# Mutating a nanobody against a HEPN domain protein

The nanobody covers a small, mostly helical patch on its target, a HEPN domain protein from Pseudomonadota. Leucines and an alanine give the patch a nonpolar center, with lysines and aspartates around it. All structures and outcomes here are computed: they describe how good an interface is predicted to be, and no experiment supports them.

Target sequence: MTSQTKKSVRELMEKARRAAKSADLLYKAGDFDGAANRSYYAMHDAAKAALLAIDAPCEVETIKTHHGLIAAFGLHVVKIGKVPAEFGRKLNEAENLRMIADYHGGQTSQAVAKQLVGTADAFAKEVEKRVTKTLGIGL

Starting nanobody: EVQLVESGGGLVQPGRSLTLSCAASGSIISNKVLGWYRQAPGKQRELVAAIREELTVEADSVKGRFTISRDNAKNSIYLQMNSLRPEDTALYYCARSRDETTNRFYWGQGTQVTVSS

The predicted pose of the binder on its target:
Amino acid sequence: MTSQTKKSVRELMEKARRAAKSADLLYKAGDFDGAANRSYYAMHDAAKAALLAIDAPCEVETIKTHHGLIAAFGLHVVKIGKVPAEFGRKLNEAENLRMIADYHGGQTSQAVAKQLVGTADAFAKEVEKRVTKTLGIGL
Amino acid sequence: EVQLVESGGGLVQPGRSLTLSCAASGSIISNKVLGWYRQAPGKQRELVAAIREELTVEADSVKGRFTISRDNAKNSIYLQMNSLRPEDTALYYCARSRDETTNRFYWGQGTQVTVSS
């Protein structure tokens, strides 16, 4: 893995952590749709970091769709046991709930938002642990 | 008991700027979630921006134009509103969480912002 790739992984993990913290802030401020949005993007950026960190046989920069990212993460990270299998399902579920929050407004309940915020935190922490162990990258 | 007093609203032309202030009396605000909310006539109150410690968030509709900040020494938060648009016309409220729940806040009385030619 190149020095530039390590830098990109670190930057994506930093974005993921910030998004997870923003999701918690939005949840506590009463913006449940915003919390759902930021929860998904925390997981999205962490998933991209994981794909880059394992040098997955896909061009992460060319993944243009949410479904493309979810599929790549499931195939190259989850299926080969890099993270718990539930995280593939949770990423997919979070994307569906993010779409509802972004396009229909007002549909994200307090309970769903709280769960998404917790999931995003756990997801980002697990990916960070795996990336750090696998690559020795200080995060 | 916390009291929140907003100031700085007014009538301005599109493209101009305003700074809203919210002074809190009583409890220290440093570890609490504080936010600016707005309500236009006939619309639901919506979050504009929130702050906890150094972390801030802004609604997508105002991102890049509005900035929330705080001054712990003055027990106050601010909303810098740049590039104002007619759709920003609303009554702006300051609020602070009372406890760990997301539906219990101390609310200010609001300050009117009107953006029109």
């Amino acid at each position: 893995m190149t020095s530039q790739t390590k830098k990109s992984v670190r930057e994506l993990m930093e974005k993921a952590r910030r998004a997870a913290k923003s999701a918690d802030l939005l949840y506590k401020a009463g913006d449940f749709d915003g919390a759902a949005n930021r929860s998904y993007y925390a997981m999205h950026d962490a998933a991209k970091a994981a794909l880059l960190a394992i040098d997955a046989p896909c061009e992460v920069e060319t993944i243009k769709t949410h479904h493309g990212l979810i599929a790549a993460f499931g195939l190259h990270v989850v299926k080969i046991g890099k993270v718990p299998a539930e995280f593939g399902r949770k990423l997919n579920e979070a994307e569906n709930l993010r779409m509802i929050a972004d396009y229909h407004g007002g549909q994200t309940s307090q309970a769903v938002a709280k769960q998404l915020v917790g999931t995003a935190d756990a997801f980002a922490k697990e990916v960070e642990k795996r990336v750090t162990k696998t690559l020795g990258i200080g995060l | 008991e916390v009291q929140l007093v907003e100031s700085g609203g007014g009538l301005v032309q599109p493209g101009r700027s305003l700074t809203l202030s919210c002074a809190a009396s009583g409890s220290i605000i440093s570890n609490k979630v504080l936010g600016w909310y707005r309500q236009a006539p006939g619309k639901q109150r919506e979050l504009v921006a929130a702050i906890r410690e150094e972390l801030t968030v802004e609604a997508d509709s105002v991102k890049g134009r509005f900035t929330i900040s705080r001054d712990n020494a003055k027990n106050s938060i601010y909303l810098q509103m740049n590039s104002l648009r007619p759709e920003d016309t609303a009554l702006y409220y300051c609020a602070r969480s009372r406890d760990e729940t997301t539906n219990r806040f101390y609310w200010g009385q609001g300050t009117q912002v009107t953006v029109s030619s």

Residues are numbered sequentially along each chain, not by an antibody scheme. At the start, the binder's Val33 (CDR1) and Ala50, Leu55 and Val57 (CDR2) gather around target Leu25. Binder Val33, Leu47 (framework) and Phe105 (CDR3) meet target Ala29, whose backbone forms a hydrogen bond with framework Tyr37.

Step 1. What does T56V/T102W do, given that binder Thr56 in CDR2 only grazes target Leu25, and Thr102 in CDR3 only grazes target Lys28? Result: The pair greatly underperforms the start in silico and is dropped. No reliable pose emerges. Both positions lose a hydroxyl and one gains a large ring, but their effects cannot be separated.

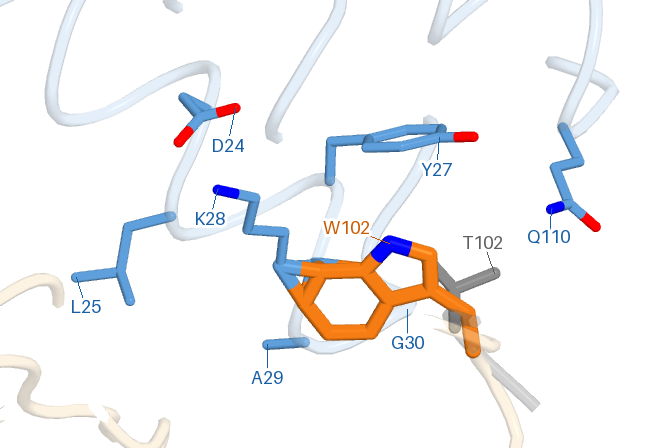
T102W near target Lys28 and Ala29, with the old side chain gray, the new one orange and target residues blue. The close-ups each come from a single predicted structure, whose polar contacts are dashed; the description keeps to bonds found in a majority of the models.

Step 2. Binder Val57 rests against target Ser22, Leu25 and Leu26, while Thr102 brushes target Lys28. How does V57T/T102Y fare? Result: It is computed to be highly unfavorable, and the start stays. The binder cannot be placed with confidence. A hydroxyl at position 57 may suit the target's leucines poorly, though the tyrosine could also be responsible.

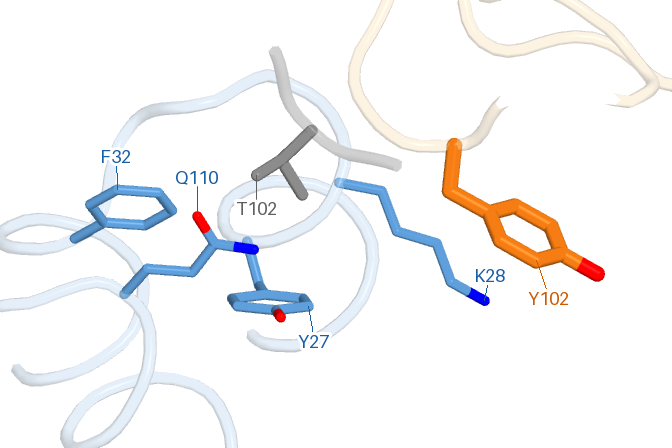
T102Y overlaid on the earlier pose, near target Tyr27 and Lys28.

Step 3. In CDR2, Arg52 forms a salt bridge with target Asp24 but lies near the like-charged target Lys28, and Leu55 leans on target Lys21 and Leu25. What follows from R52Y/L55K? Result: The variant underperforms in silico by a wide margin and is set aside. Its pose is uncertain. Plausibly, losing the salt bridge while adding positive charge beside target Lys21 is costly.

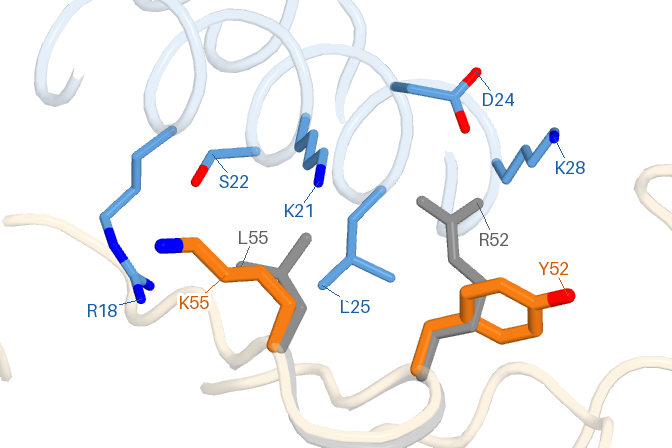
R52Y/L55K overlaid on the earlier pose, near target Lys21, Asp24, Leu25 and Lys28.

Step 4. What about V33Y/A50F, where binder Val33 contacts target Leu25 and Ala29, and binder Ala50 also meets that leucine? Result: These mutations are computed to be strongly unfavorable and are not kept. No dependable pose is found. Two aromatic rings probably overfill a space where small side chains already reach the helix.

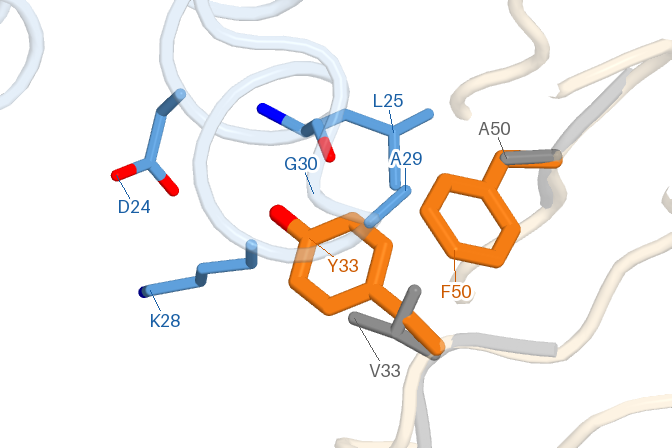
V33Y/A50F overlaid on the earlier pose, near target Leu25 and Ala29.

Step 5. Binder Glu100, in CDR3, has no consistent contact with the target. What does E100T bring? Result: It outperforms the start in silico and becomes the best design so far. Thr100 lightly touches target Lys28, while binder Leu47 loses its contact with target Asp31. These contacts hardly explain the gain; a smaller, neutral residue may suit the loop.

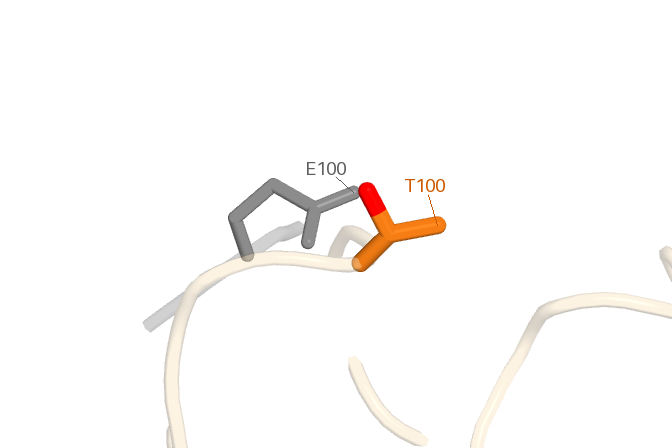
E100T with the old binder overlaid on the new pose and no target residue close enough to draw.

Step 6. With Thr100 carried forward, what happens when N103P replaces a CDR3 asparagine that lies against target Lys28? Result: The mutant falls far short, underperforming the best design so far in silico, and is dropped. The pose shifts, and Pro103 meets target Phe32 and Gln110. Proline restricts the backbone, perhaps in a way that the rest of this interface accommodates poorly.

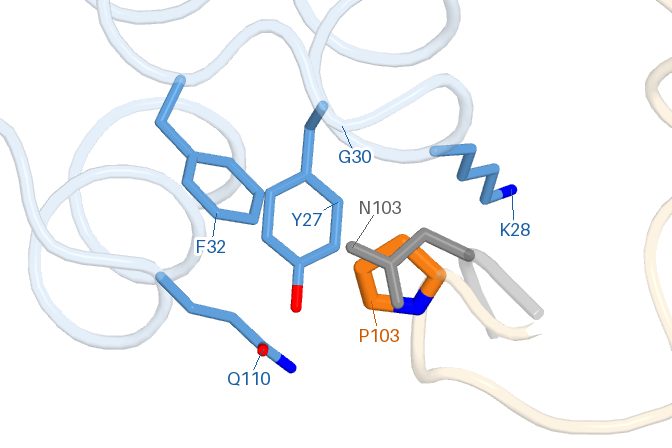
N103P near target Lys28, Phe32 and Gln110.

Step 7. How does T102W do alone, replacing the binder threonine that skims target Lys28? Result: It is computed to be very unfavorable, so Thr102 stays. There is no trustworthy pose. A light contact need not mean spare room, and the bulky indole may crowd the target or reshape CDR3.

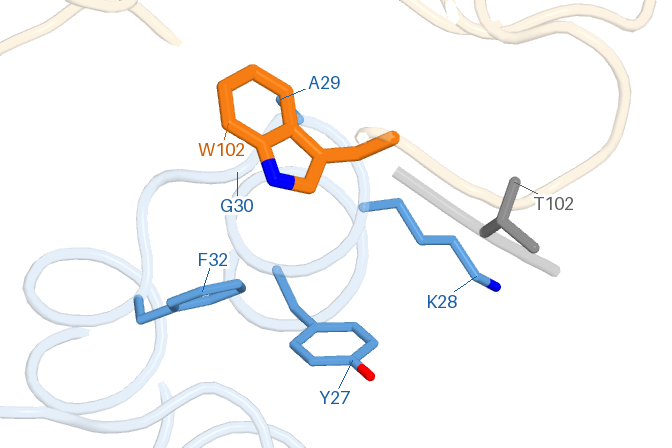
T102W overlaid on the earlier pose, near target Tyr27, Lys28 and Phe32.

Step 8. Binder Thr100 grazes target Lys28, and binder Phe105 sits against target Ala29. What is the effect of T100D/F105Y? Result: In silico the pair underperforms heavily, and it is discarded. Its placement is unresolved. Restoring negative charge at position 100 may undo the earlier gain, or the tyrosine hydroxyl may fit poorly at a nonpolar contact.

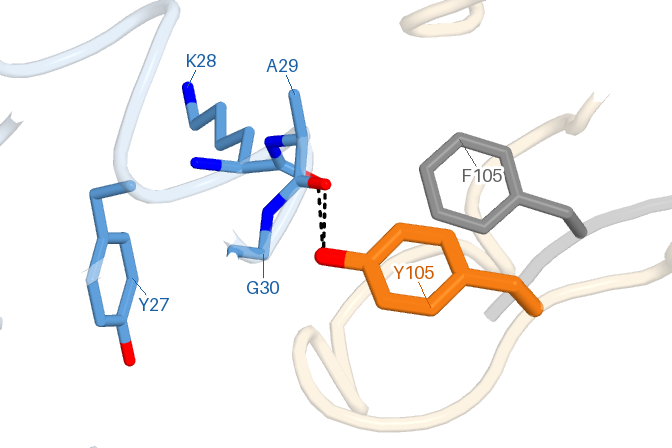
F105Y near target Lys28 and Ala29.

Step 9. What comes of L55Y/N103Q, when binder Leu55 contacts target Lys21 and Leu25, and binder Asn103 contacts target Lys28? Result: The combination is computed to be sharply unfavorable and is not adopted. The binder takes a different pose, with its Tyr55 against target Glu93 and Asn96 and its Gln103 just reaching target Tyr103. The move suggests that one or both larger side chains fit the original patch poorly.

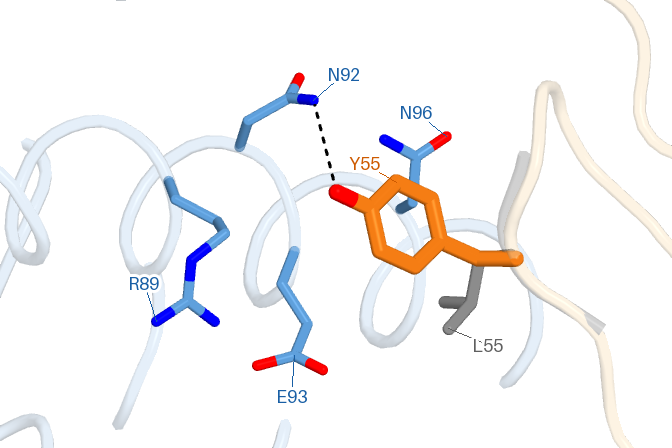
L55Y near target Glu93 and Asn96, with the old binder overlaid on the new pose.

Step 10. L55Y/T56W puts neighboring aromatics into CDR2, where Leu55 meets target Lys21 and Leu25 and Thr56 brushes the latter. How does it compare? Result: It underperforms the best design so far severely in silico and is left behind. No convincing pose forms, possibly because the loop cannot carry so much bulk against the helix.

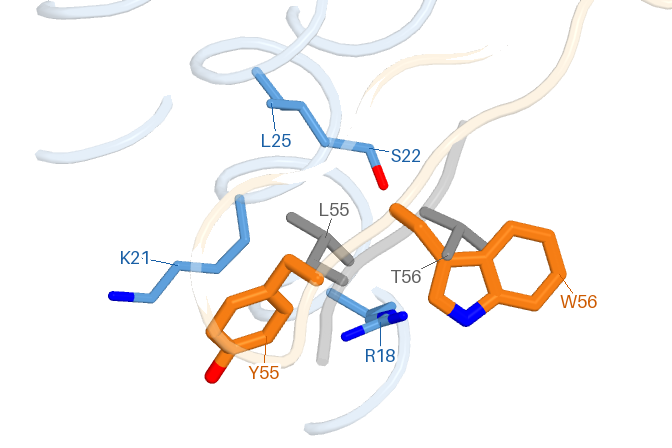
L55Y/T56W near target Arg18, Lys21, Ser22 and Leu25.

Step 11. What if T56I is the only mutation, at a binder position in marginal contact with target Leu25? Result: The swap is computed to be deeply unfavorable, and Thr56 remains. The pose becomes unreliable. Isoleucine keeps threonine's branching but lacks its hydroxyl, as do the valine and tryptophan tried earlier, so that group may help hold CDR2 in shape.

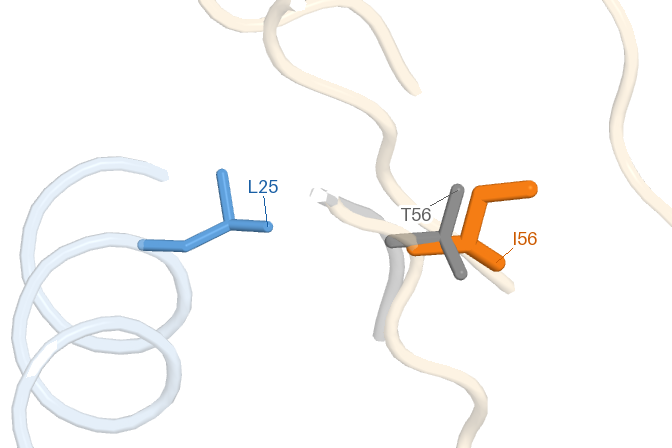
T56I near target Leu25.

Step 12. Binder Leu55 covers target Lys21 and Leu25, and binder Phe105 covers target Ala29. What does shrinking both with L55G/F105L do? Result: This design greatly underperforms in silico and is dropped. It has no well-defined pose. The likely cost is lost nonpolar surface at both ends of the patch, and glycine may also loosen CDR2.

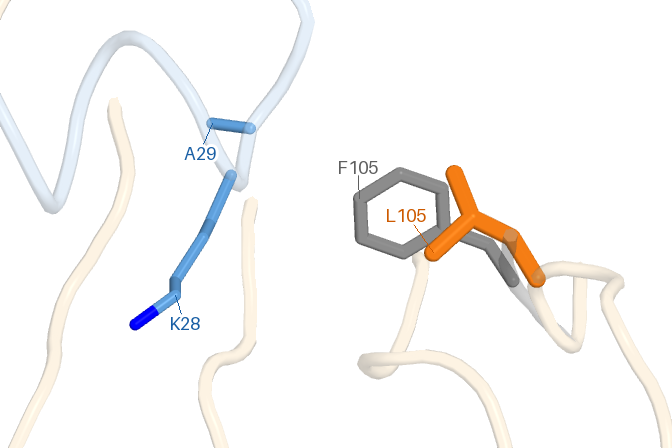
F105L overlaid on the earlier pose, near target Lys28 and Ala29.

Step 13. How does L55E/T100R fare, adding charges where binder Leu55 meets target Lys21 and Leu25 and binder Thr100 skims target Lys28? Result: Together they are computed to be highly unfavorable, and neither is kept. The binder's position is uncertain. Glutamate could pair with target Lys21 but would cover Leu25 poorly, while arginine may repel target Lys28.

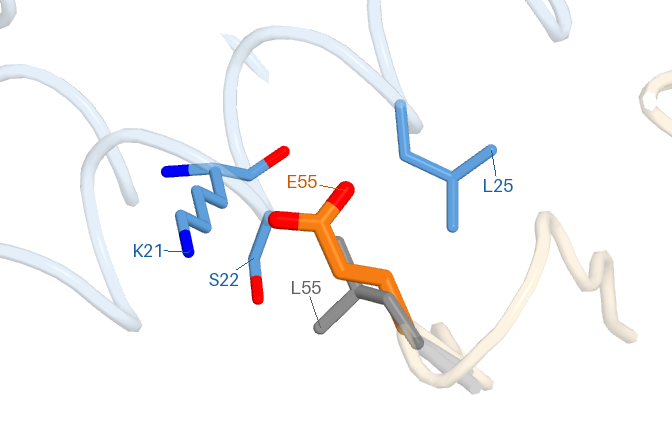
L55E overlaid on the earlier pose, near target Lys21, Ser22 and Leu25.

Step 14. In CDR2, Ile51 just reaches target Leu25, and Leu55 rests on target Lys21 and Leu25. What happens with I51L/L55V? Result: The variant underperforms by a large margin in silico and is set aside. In a different pose, binder Val55 contacts target Glu93, Asn96 and Leu97, and binder Leu51 grazes target Ile100. Both mutations preserve nonpolar character, so side-chain shape seems to matter too.

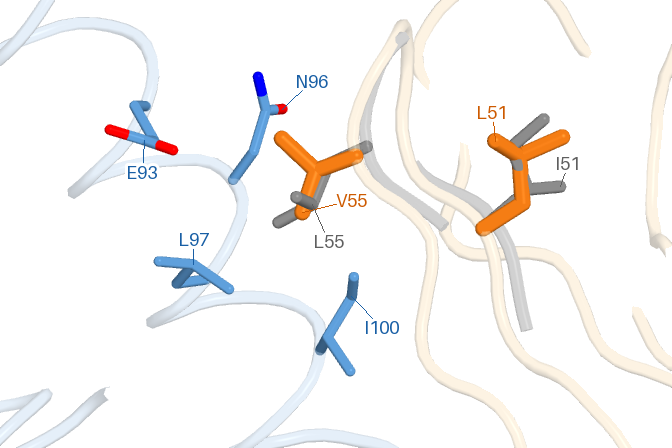
I51L/L55V near target Glu93, Asn96, Leu97 and Ile100, with the old binder overlaid on the new pose.

Step 15. What does I51E/T102V do to a binder whose Ile51 and Thr102 lightly touch target Leu25 and Lys28, respectively? Result: It is computed to be strongly unfavorable and goes no further. No credible pose appears. Position 51 usually points into a nanobody's core, where a charge would be disruptive, although the valine may contribute.

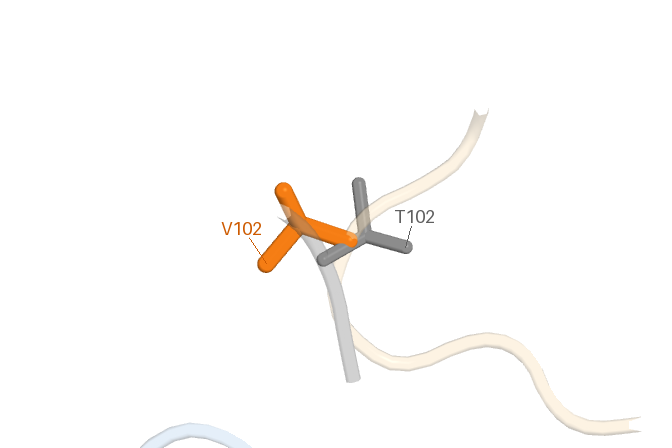
T102V overlaid on the earlier pose, with no target residue close enough to draw.

Step 16. Binder Arg52 pairs with target Asp24 close to Lys28, and binder Leu55 lies on target Lys21 and Leu25. What about R52Y/L55Y? Result: In silico, the double tyrosine underperforms severely and is discarded. It cannot be positioned reliably. Crowding, the lost salt bridge or the lost leucine contacts could each be responsible.

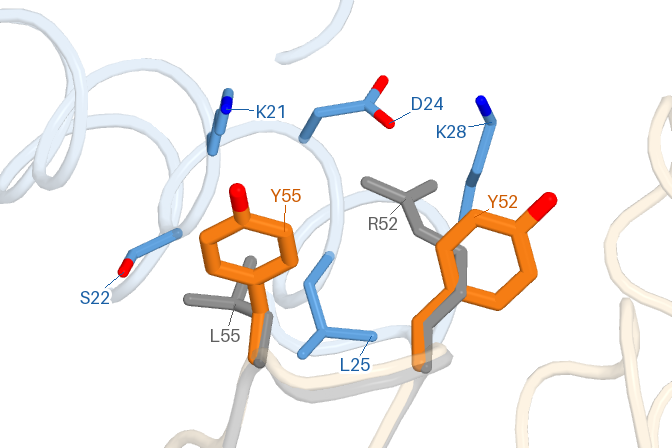
R52Y/L55Y overlaid on the earlier pose, near target Lys21, Asp24, Leu25 and Lys28.

Step 17. How does I51T fare alone, given binder Ile51's faint contact with target Leu25? Result: The mutation is computed to be very unfavorable, so Ile51 stays. The pose is unresolved. So slight a contact does not explain the loss; isoleucine's particular shape and nonpolar bulk may support CDR2 from within.

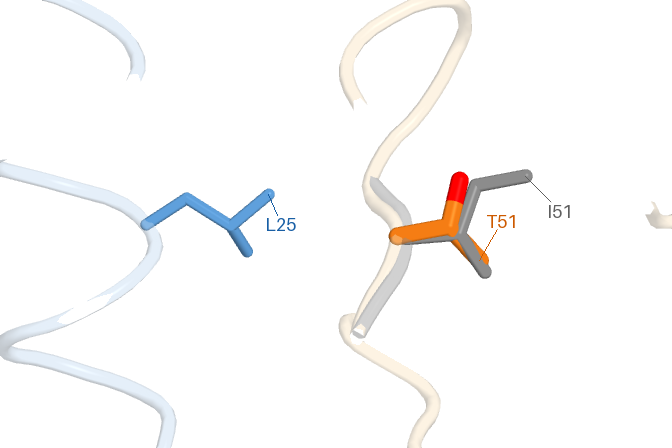
I51T overlaid on the earlier pose, near target Leu25.

Step 18. Binder Arg52 forms its salt bridge with target Asp24 near target Lys28, which binder Asn103 contacts. What follows from R52Q/N103P? Result: The pair outperforms the best design so far in silico and is kept. Gln52 brushes target Leu25 and Lys28, and Pro103 settles against target Phe32 and Gln110. Binder Val33 gains contact with target Lys28, and binder Leu47 regains target Asp31. Only R52Q separates this design from step 6, so glutamine helps when proline is present, perhaps because easing repulsion with Lys28 without adding a ring outweighs the lost salt bridge. R52Q alone is untested.

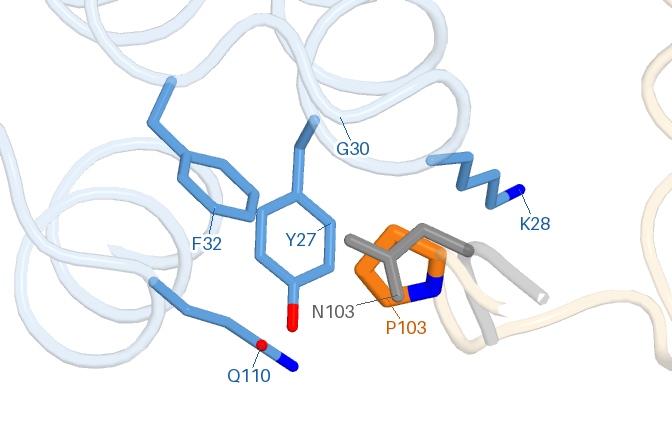
N103P near target Tyr27, Lys28, Phe32 and Gln110.

The overall best design carries R52Q/E100T/N103P. It far outperforms the start in silico, and its interface is predicted with moderate confidence.

Final nanobody: EVQLVESGGGLVQPGRSLTLSCAASGSIISNKVLGWYRQAPGKQRELVAAIQEELTVEADSVKGRFTISRDNAKNSIYLQMNSLRPEDTALYYCARSRDTTTPRFYWGQGTQVTVSS

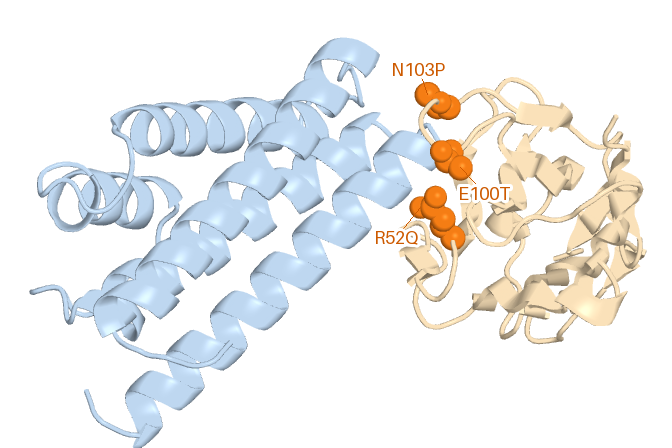
The whole final complex, with the target pale blue, the binder pale orange and side chains that differ from the start as orange spheres.

What does this target want from a binder? The predictions favor closely fitted nonpolar side chains over target Leu25 and Ala29: a small Ala50, aliphatic Val33, Leu47, Leu55 and Val57, and aromatic Phe105, with binder Tyr37 hydrogen bonding to the target backbone. Near target Lys28 they favor neutral, polar Gln52 and Thr100. Binder Pro103 extends the interface to target Phe32 and Gln110, but is favored only alongside Gln52 among the designs tried.

The predictions also favor keeping binder Ile51, Thr56 and Thr102, since a single mutation at each is strongly unfavorable despite their slight contacts. They argue against adding bulky rings or charges over the nonpolar center, and against replacing binder Leu55, although that evidence comes entirely from paired mutations.